Client: The target is a gamma-glutamylcyclotransferase AIG2-like domain-containing protein from Cyanophyceae.

Target sequence: MKYIKVFVYGTLKPGEVNYQFYCAEYVVHFFPAVAKGVLYKLPIGYPAMTKGDSNVHGFVLLFKNPLVLSELDKLEDYHPKRSPEKNEYQRQIINTFSSDGKYLGKAWSYLMSQERVELLGSQILPGGLWKP

Starting antibody Fv, numbered sequentially along each chain: VH: DVQLQESGPSLVKPSQTLSLTCSVTGDSVSRRLWSWIRKFPGNRLEYMGYVRSNGDTKYNPSLKSRISITRDTSKNQYYLDLNSVTTEDTATYYCANGALAYWGQGTLVTVSA VL: DIVLTQSPATLSVTPGNSVSLSCRASQSVSSHLHWYQQKSHESPRLLIKFASTLESGIPSRFSGSGSGTDFTLSINSVETEDFGMYFCQQDSSFRLTFGGGTKLEIK

In silico complex, binder last:
């Protein structure tokens, strides 16, 4: 059976506010993971990852039900047919790694463009870990 | 504290280039995104465009090839050039940061023969 | 471009009364809607960011609400220093736009 894998780094992490509402009922497994990117705190208070070469710490969530992606898309304001510039986050496939650098496979994740985080005046989180 | 100050001519003739300078203190021009905005007579605000920390720019399509935003990081300044002006470009011009939380005092530029 | 329509264009009020100013977007801007005050001969002053978050140093009589396309700026017990222009602004896209403004004036 093929799982749907989603890398989460913010409010959807286990123990964070949106995990219970969007993930807990559907999640089959989760494990800690690292993705390559740059993590920011947006001025509104929630996080965004951009493409980049730093480590962003989070979790891979595993789901059986593909409906979970459509619900997460609504939360992240992602529409697959809408121009990417109009989406708050863009859903894309990324590589995931263990804390010691072993490749853990591909997962979906929600990223923001570097230009967008800069326009909003976002603060870099150099340790790549978001804590509310 | 971040402060921004516009400078440049207050009168420009039609068909000429309007050139303005924004001097920034309290932050580095090279490390942030910076904006130009103008306010027309009658209180209509128009976002003109920005320059990013990496030097890339994005412009309002209504201004298209007439607008150029550049910077000089050694002077901690960024600039607005607006080509081929008409009387419809008469406005108060503001520089601001990307989030539009810090604004200069504004400078009125009149385009008149 | 996303058009922001503000109403009313002019609002006359006696100090001490409360008012609400409307901003409607031509398409959803989510919570990326901000409110500014501009008094005569001054630069715009950020009041409310992200629809409802009060900017530091702004009096608590100002508040904002709404999401998507319909937004409201409320001023509880208007004071004489509150008269001037009020603008909404969106940055949900890279094409930042402003509303046409509401003039708040003494009745």
């Amino acid at each position: 059976m093929k799982y749907i894998k989603v890398f989460v780094y913010g409010t959807l992490k286990p123990g964070e506010v949106n995990y219970q509402f969007y993930c807990a009922e559907y999640v089959v497994h989760f494990f800690p993971a690292v993705a390559k990117g740059v993590l920011y705190k947006l001025p509104i208070g929630y996080p965004a990852m951009t493409k980049g070469d730093s480590n962003v710490h989070g979790f891979v969530l595993l789901f059986k039900n593909p409906l979970v992606l459509s619900e997460l898309d609504k939360l992240e304001d992602y529409h697959p047919k809408r121009s990417p510039e109009k989406n708050e986050y863009q859903r894309q496939i990324i590589n995931t790694f263990s804390s010691d650098g072993k490749y853990l496979g591909k997962a979906w994740s929600y990223l923001m463009s570097q230009e967008r985080v800069e326009l909003l005046g976002s603060q870099i989180l150099p340790g790549g870990l978001w804590k509310p | 504290d971040v402060q921004l100050q516009e400078s440049g001519p207050s009168l420009v003739k039609p068909s000429q280039t309007l050139s303005l300078t924004c001097s920034v203190t309290g932050d580095s021009v090279s490390r942030r995104l910076w904006s130009w905005i103008r306010k027309f007579p009658g209180n209509r605000l128009e976002y003109m465009g920005y320059v990013r920390s990496n030097g890339d720019t994005k412009y309002n399509p209504s201004l298209k090839s007439r607008i150029s935003i550049t910077r000089d990081t050694s002077k901690n300044q960024y600039y607005l050039d607006l080509n081929s002006v008409t009387t419809e470009d008469t406005a108060t011009y503001y520089c601001a940061n990307g989030a539009l939380a810090y604004w200069g005092q504004g400078t009125l530029v009149t385009v008149s023969a | 471009d996303i058009v922001l329509t503000q109403s009313p264009a002019t609002l006359s009020v006696t100090p001490g009364n409360s008012v609400s100013l409307s901003c409607r977007a031509s398409q959803s801007v989510s919570s990326h809607l901000h409110w500014y005050q501009q008094k005569s001969h001054e630069s715009p002053r950020l009041l409310i960011k992200f629809a409802s978050t009060l900017e530091s140093g702004i009096p608590s009589r100002f508040s904002g609400s709404g999401s998507g396309t319909d937004f409201t700026l409320s001023i509880n017990s208007v004071e004489t220093e509150d008269f001037g222009m009020y603008f909404c602004q969106q940055d949900s896209s890279f094409r930042l736009t402003f509303g046409g403004g509401t003039k708040l004036e003494i009745k």

Consultant: All structures and binding changes here come from computer predictions, with nothing measured in the lab.

Client: What does the first trial, VH K58->R, do?

Consultant: It is predicted to bind more tightly. In CDR-H2, lysine forms a salt bridge with target E115, while arginine bridges both E115 and E85. Its broad guanidinium group probably suits the paired carboxylates better. This becomes the baseline.

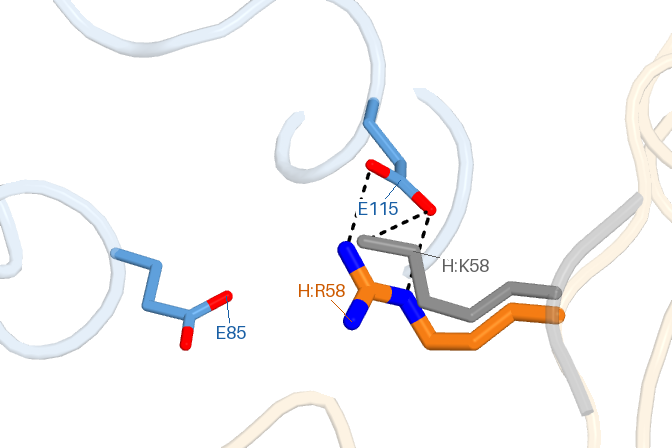
VH K58->R with target E85 and E115, showing the old side chain in gray, the new in orange and target residues in blue. Dashes in these pictures mark polar contacts in a single prediction; a bond that most other predictions lack is treated as absent in the text.

Client: What about VH L33->G with VH S53->E?

Consultant: Predicted affinity is much lower, and the complex cannot be modelled reliably. In the baseline, L33 in CDR-H1 rests against target E118 and L119, and S53 in CDR-H2 hydrogen-bonds to E118. Glycine may leave a gap and glutamate may repel E118, but their effects cannot be separated. Neither is kept.

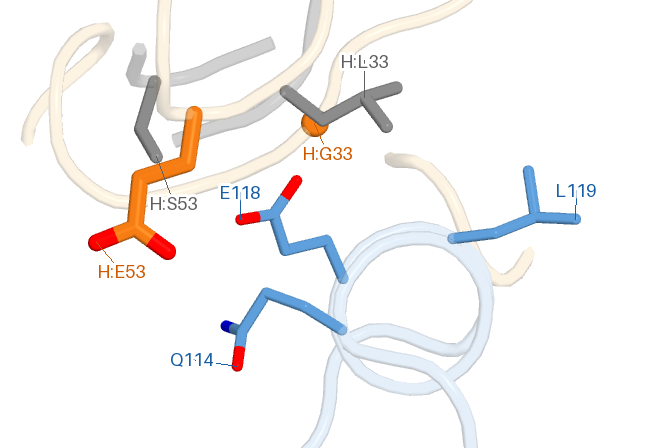
VH L33->G and S53->E with target Q114, E118 and L119.

Client: And VH R32->D with VH G98->S?

Consultant: This pair is expected to reduce affinity sharply and is dropped. R32 in CDR-H1 only grazes target E118, as G98 in CDR-H3 does target L119. Charge repulsion or a disturbed loop could be responsible, but with no dependable model of the binding arrangement, the cause stays open.

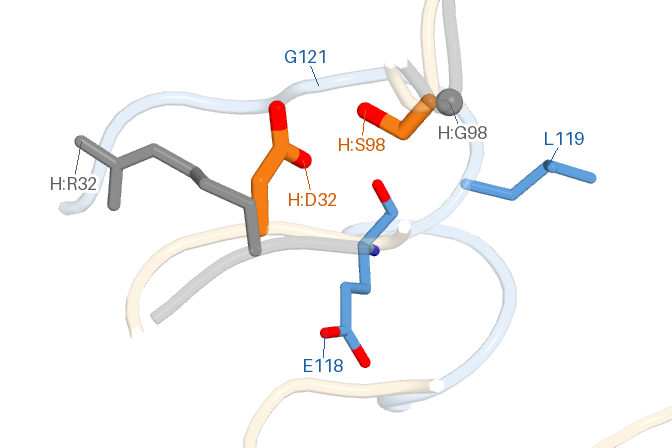
VH R32->D and G98->S, laid onto the baseline's pose, with target E118, L119 and G121.

Client: How does VH Y50->N fare?

Consultant: It is predicted to bind far more weakly. This CDR-H2 tyrosine hydrogen-bonds to target E115 and lies against E115 and L119. Asparagine makes no lasting contact, probably being too short to replace either the ring or its hydroxyl. Tyrosine stays.

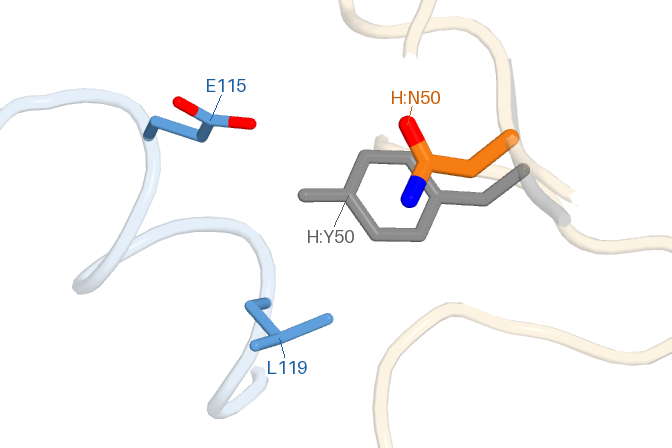
VH Y50->N with target E115 and L119.

Client: What happens with VL S92->R?

Consultant: Predicted affinity is higher. Arginine keeps this CDR-L3 position's backbone hydrogen bond to target R116, and adds a salt bridge with D77, a hydrogen bond to the K86 backbone and packing against E88. These gains seem to outweigh the nearby positive charges of target R82 and R116, and the loss of VL D91's backbone bond to R116. The edit joins the baseline.

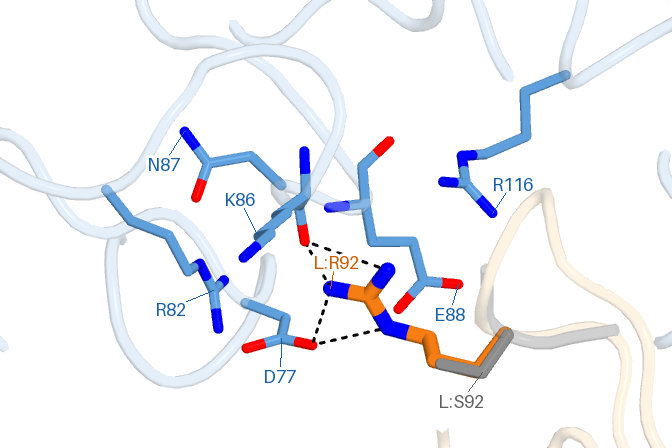
VL S92->R with target D77, R82, K86, N87, E88 and R116.

Client: What about VH A99->V with VL D91->N?

Consultant: Together they are expected to enhance affinity. In CDR-H3, alanine only brushes target L119 and L120, whereas valine packs against L120. VL position 91 stays in marginal contact with target R116, L119 and L120, and VL H32 stops packing against target E88. Better hydrophobic contact or removal of a negative charge could help, but neither edit is tested alone. Both are carried forward.

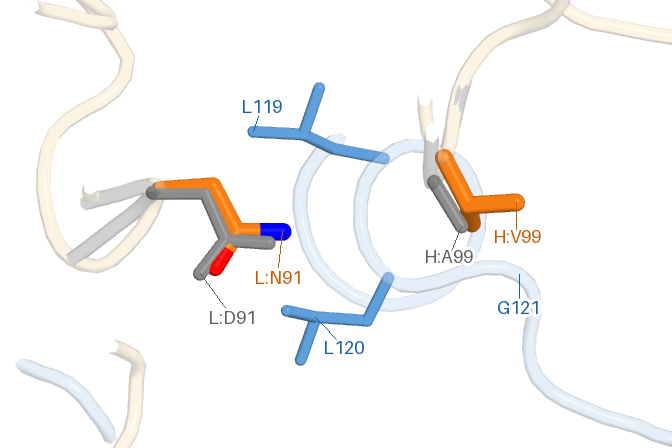
VH A99->V and VL D91->N with target L119, L120 and G121.

Client: And VH R52->K?

Consultant: The variant is predicted to bind more weakly. In CDR-H2, arginine lies along target E115 and E118 and forms a salt bridge with E118. Lysine pairs with E115 instead and loses E118. Although VL N91 gains packing on target L119, arginine stays, as the placement of the charge appears to matter.

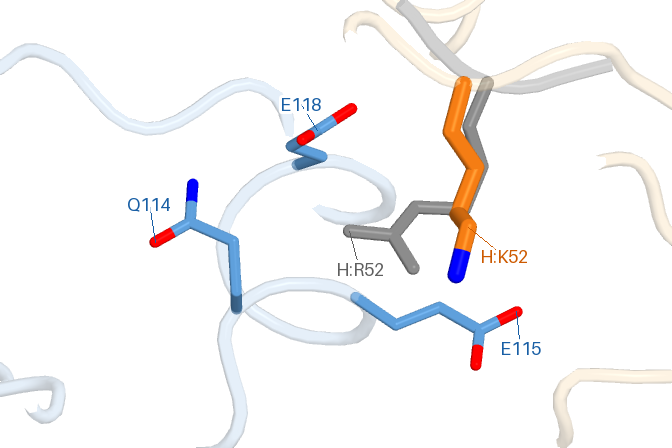
VH R52->K with target Q114, E115 and E118.

Client: What comes of VH L33->F with VL S30->N?

Consultant: Predicted affinity is lower. Phenylalanine adds target E115 to leucine's contacts with E118 and L119. In CDR-L1, asparagine hydrogen-bonds to target D77 and E88, where serine only skims E88. VL N91 also gains packing on L119. However, VH Y50 loses its packing against E115 and L119, and VH R52 its packing against E118. The larger ring may crowd its neighbours, though neither edit can be singled out. Both are discarded.

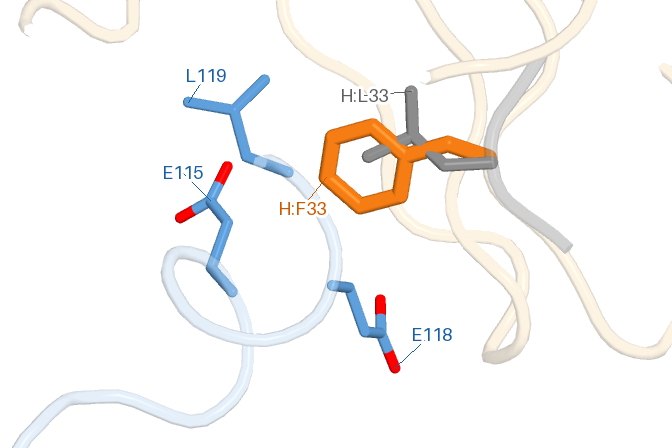
VH L33->F with target E115, E118 and L119.

Client: What does VH A101->S do?

Consultant: Predicted affinity is essentially unchanged. Neither residue at this CDR-H3 position makes consistent contact with the target, so the hydroxyl presumably has nothing to offer the interface. The baseline keeps alanine.

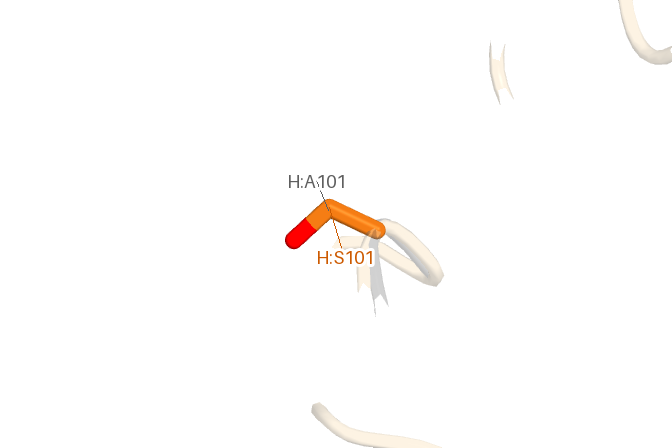
VH A101->S, with no target residue close enough to draw.

Client: And VH S53->T?

Consultant: It is predicted to bind about as tightly as the baseline. Threonine preserves serine's backbone and side-chain hydrogen bonds to target E118 and adds packing there. The shared hydroxyl probably matters more than the extra methyl group. Serine stays.

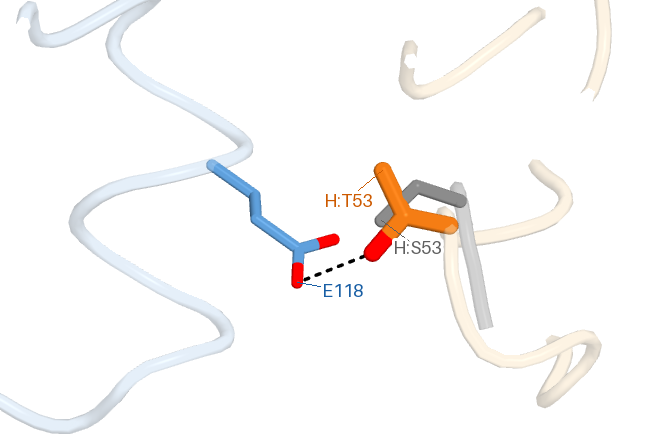
VH S53->T with target E118.

Client: How about VL F94->R?

Consultant: That is expected to reduce affinity greatly. This CDR-L3 phenylalanine packs against target E85, E115, R116 and L119. Arginine keeps the E85 contact and bridges to E115, but gives up the other packing, and VL F50 loses its packing on target L120. New bonds from VL N91 to R116 and VL R92 to target E88 do not compensate. The site seems to need a broad nonpolar surface, so phenylalanine stays.

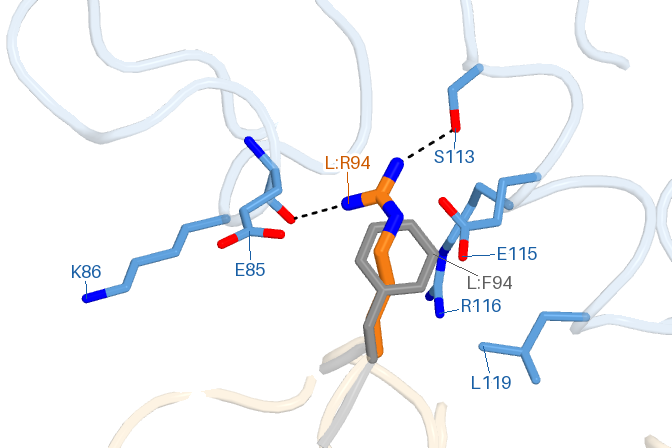
VL F94->R with target E85, K86, S113, E115, R116 and L119.

Client: What about VH R58->K with VL R92->S?

Consultant: Predicted affinity is far lower with these starting residues restored. VH K58 bridges to target E115 but loses E85. VL S92 retains only the backbone bond to target R116, giving up D77, K86 and E88. This fits the earlier gains, without showing how the loss divides between the edits. Both arginines remain.

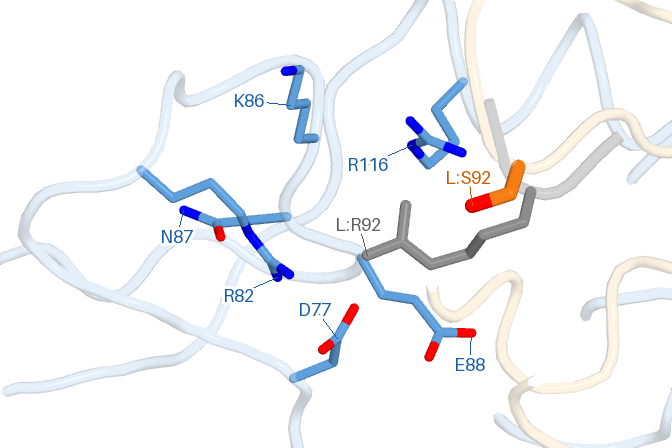
VL R92->S with target D77, R82, K86, N87, E88 and R116.

Client: And VH R52->Q?

Consultant: It is predicted to bind more weakly. Glutamine still lies against target E115 but, like lysine, loses both the packing and the salt bridge with E118. A neutral amide seems a poor substitute here, and it is not adopted.

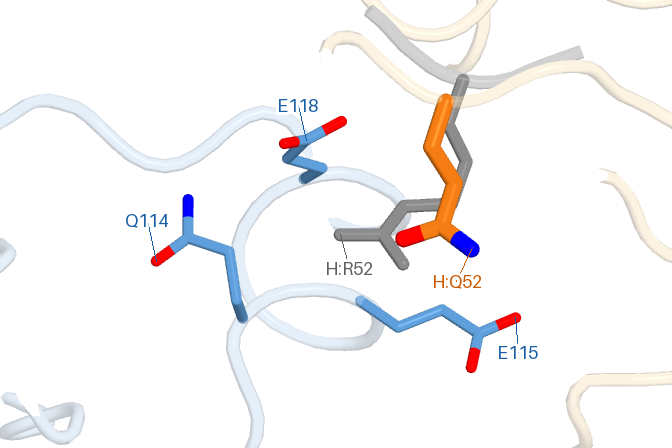
VH R52->Q with target Q114, E115 and E118.

Client: What happens with VH R32->T?

Consultant: No clear change in affinity is expected. Both side chains make only glancing contact with target E118, though VH Y50 loses its packing on target E115. Positive charge appears dispensable at VH position 32, which still leaves open whether aspartate is tolerated. The baseline stands.

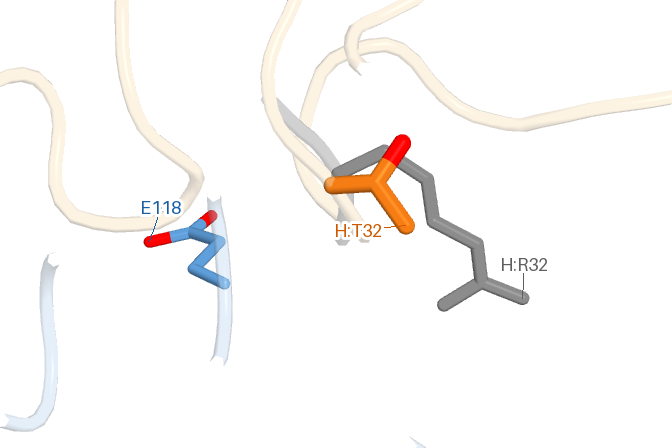
VH R32->T with target E118.

Client: How does VH R52->Y fare?

Consultant: Predicted affinity is lower. Tyrosine packs against both target E115 and E118 but cannot form a salt bridge. VL N91 gains packing and a hydrogen bond with target L119, while VL R92 loses packing on target E88. Lysine, glutamine and tyrosine all lack the E118 salt bridge, suggesting that it is arginine's advantage. Arginine is retained.

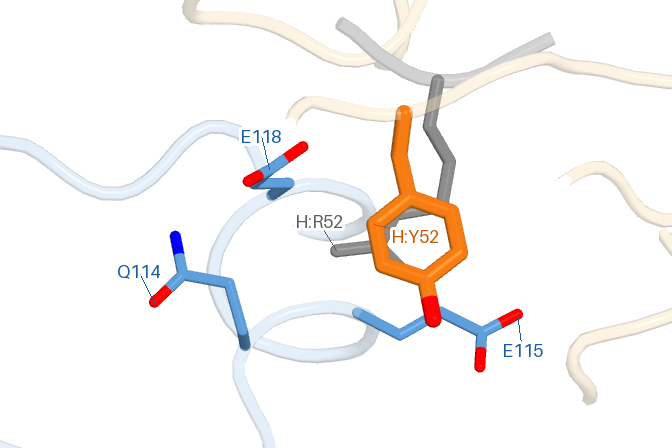
VH R52->Y with target Q114, E115 and E118.

Client: And VH R58->K alone?

Consultant: It is expected to reduce affinity sharply. Lysine again keeps target E115 and loses E85, and VL F94 loses its packing against target E85, E115 and R116. VL N91 gains a backbone bond to R116 and VL R92 a salt bridge with target E88, without making up the difference. Arginine may therefore also help seat the neighbouring phenylalanine, and it stays.

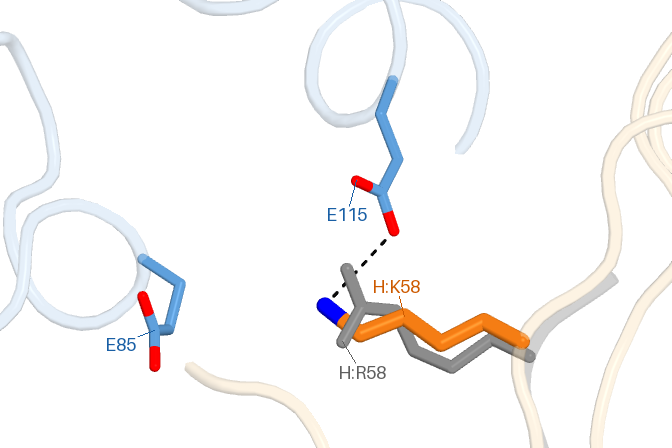
VH R58->K with target E85 and E115.

Client: What about VL L96->W?

Consultant: It is predicted to bind much more weakly, and no trustworthy binding arrangement emerges. This CDR-L3 leucine sits against target L119. Tryptophan may be too bulky for the space, though the contacts cannot confirm that. Leucine stays.

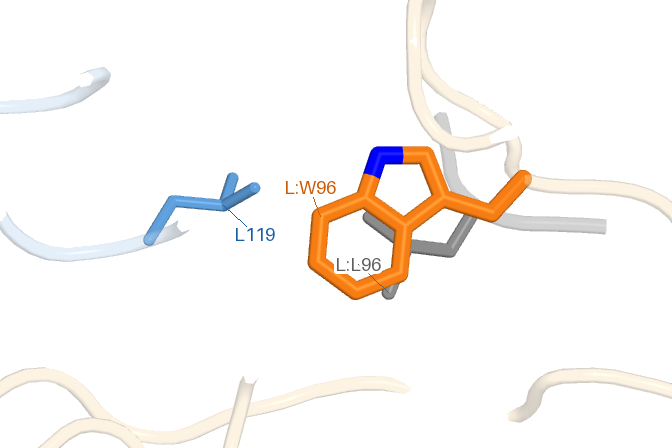
VL L96->W with target L119.

Client: Which design is best overall?

Consultant: The baseline carrying VH K58->R, VH A99->V, VL D91->N and VL S92->R. It is predicted to bind far more tightly than the start, with a confidently modelled interface.

Final sequence: VH: DVQLQESGPSLVKPSQTLSLTCSVTGDSVSRRLWSWIRKFPGNRLEYMGYVRSNGDTRYNPSLKSRISITRDTSKNQYYLDLNSVTTEDTATYYCANGVLAYWGQGTLVTVSA VL: DIVLTQSPATLSVTPGNSVSLSCRASQSVSSHLHWYQQKSHESPRLLIKFASTLESGIPSRFSGSGSGTDFTLSINSVETEDFGMYFCQQNRSFRLTFGGGTKLEIK

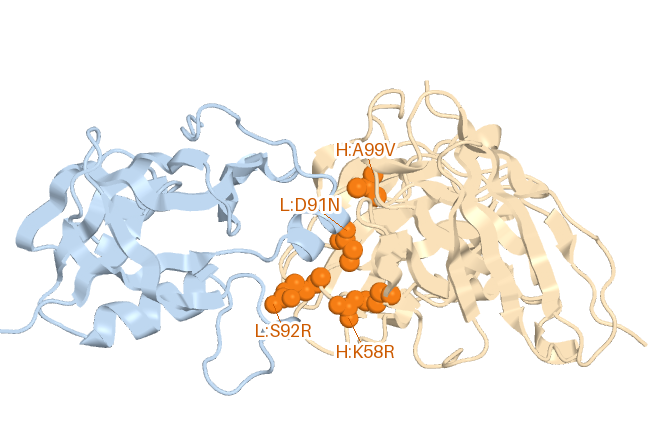
The final complex, with the target in pale blue, the binder in pale orange and side chains that differ from the start as orange spheres.

Client: So what does this target want from a binder?

Consultant: The predictions favor arginines and hydroxyl groups for its acidic residues. VH R58 spans target E85 and E115, VH R52 pairs with E118, and VL R92 reaches D77. VH Y50 hydrogen-bonds to E115, serine or threonine at VH 53 to E118, and VL H32 to E88.

They also favor well-fitted nonpolar surfaces around the target's helical leucines. VH L33, VH Y50, VL F94 and VL L96 surround L119, while VH V99 and VL F50 meet L120, with F50 also covering target P43 and I44.

They argue against lysine at VH 52 or 58, glutamine or tyrosine at VH 52, asparagine at VH 50, arginine at VL 94 and tryptophan at VL 96. Acidic residues near target E118 and resizing VH L33 also look risky, though those appear only in paired edits.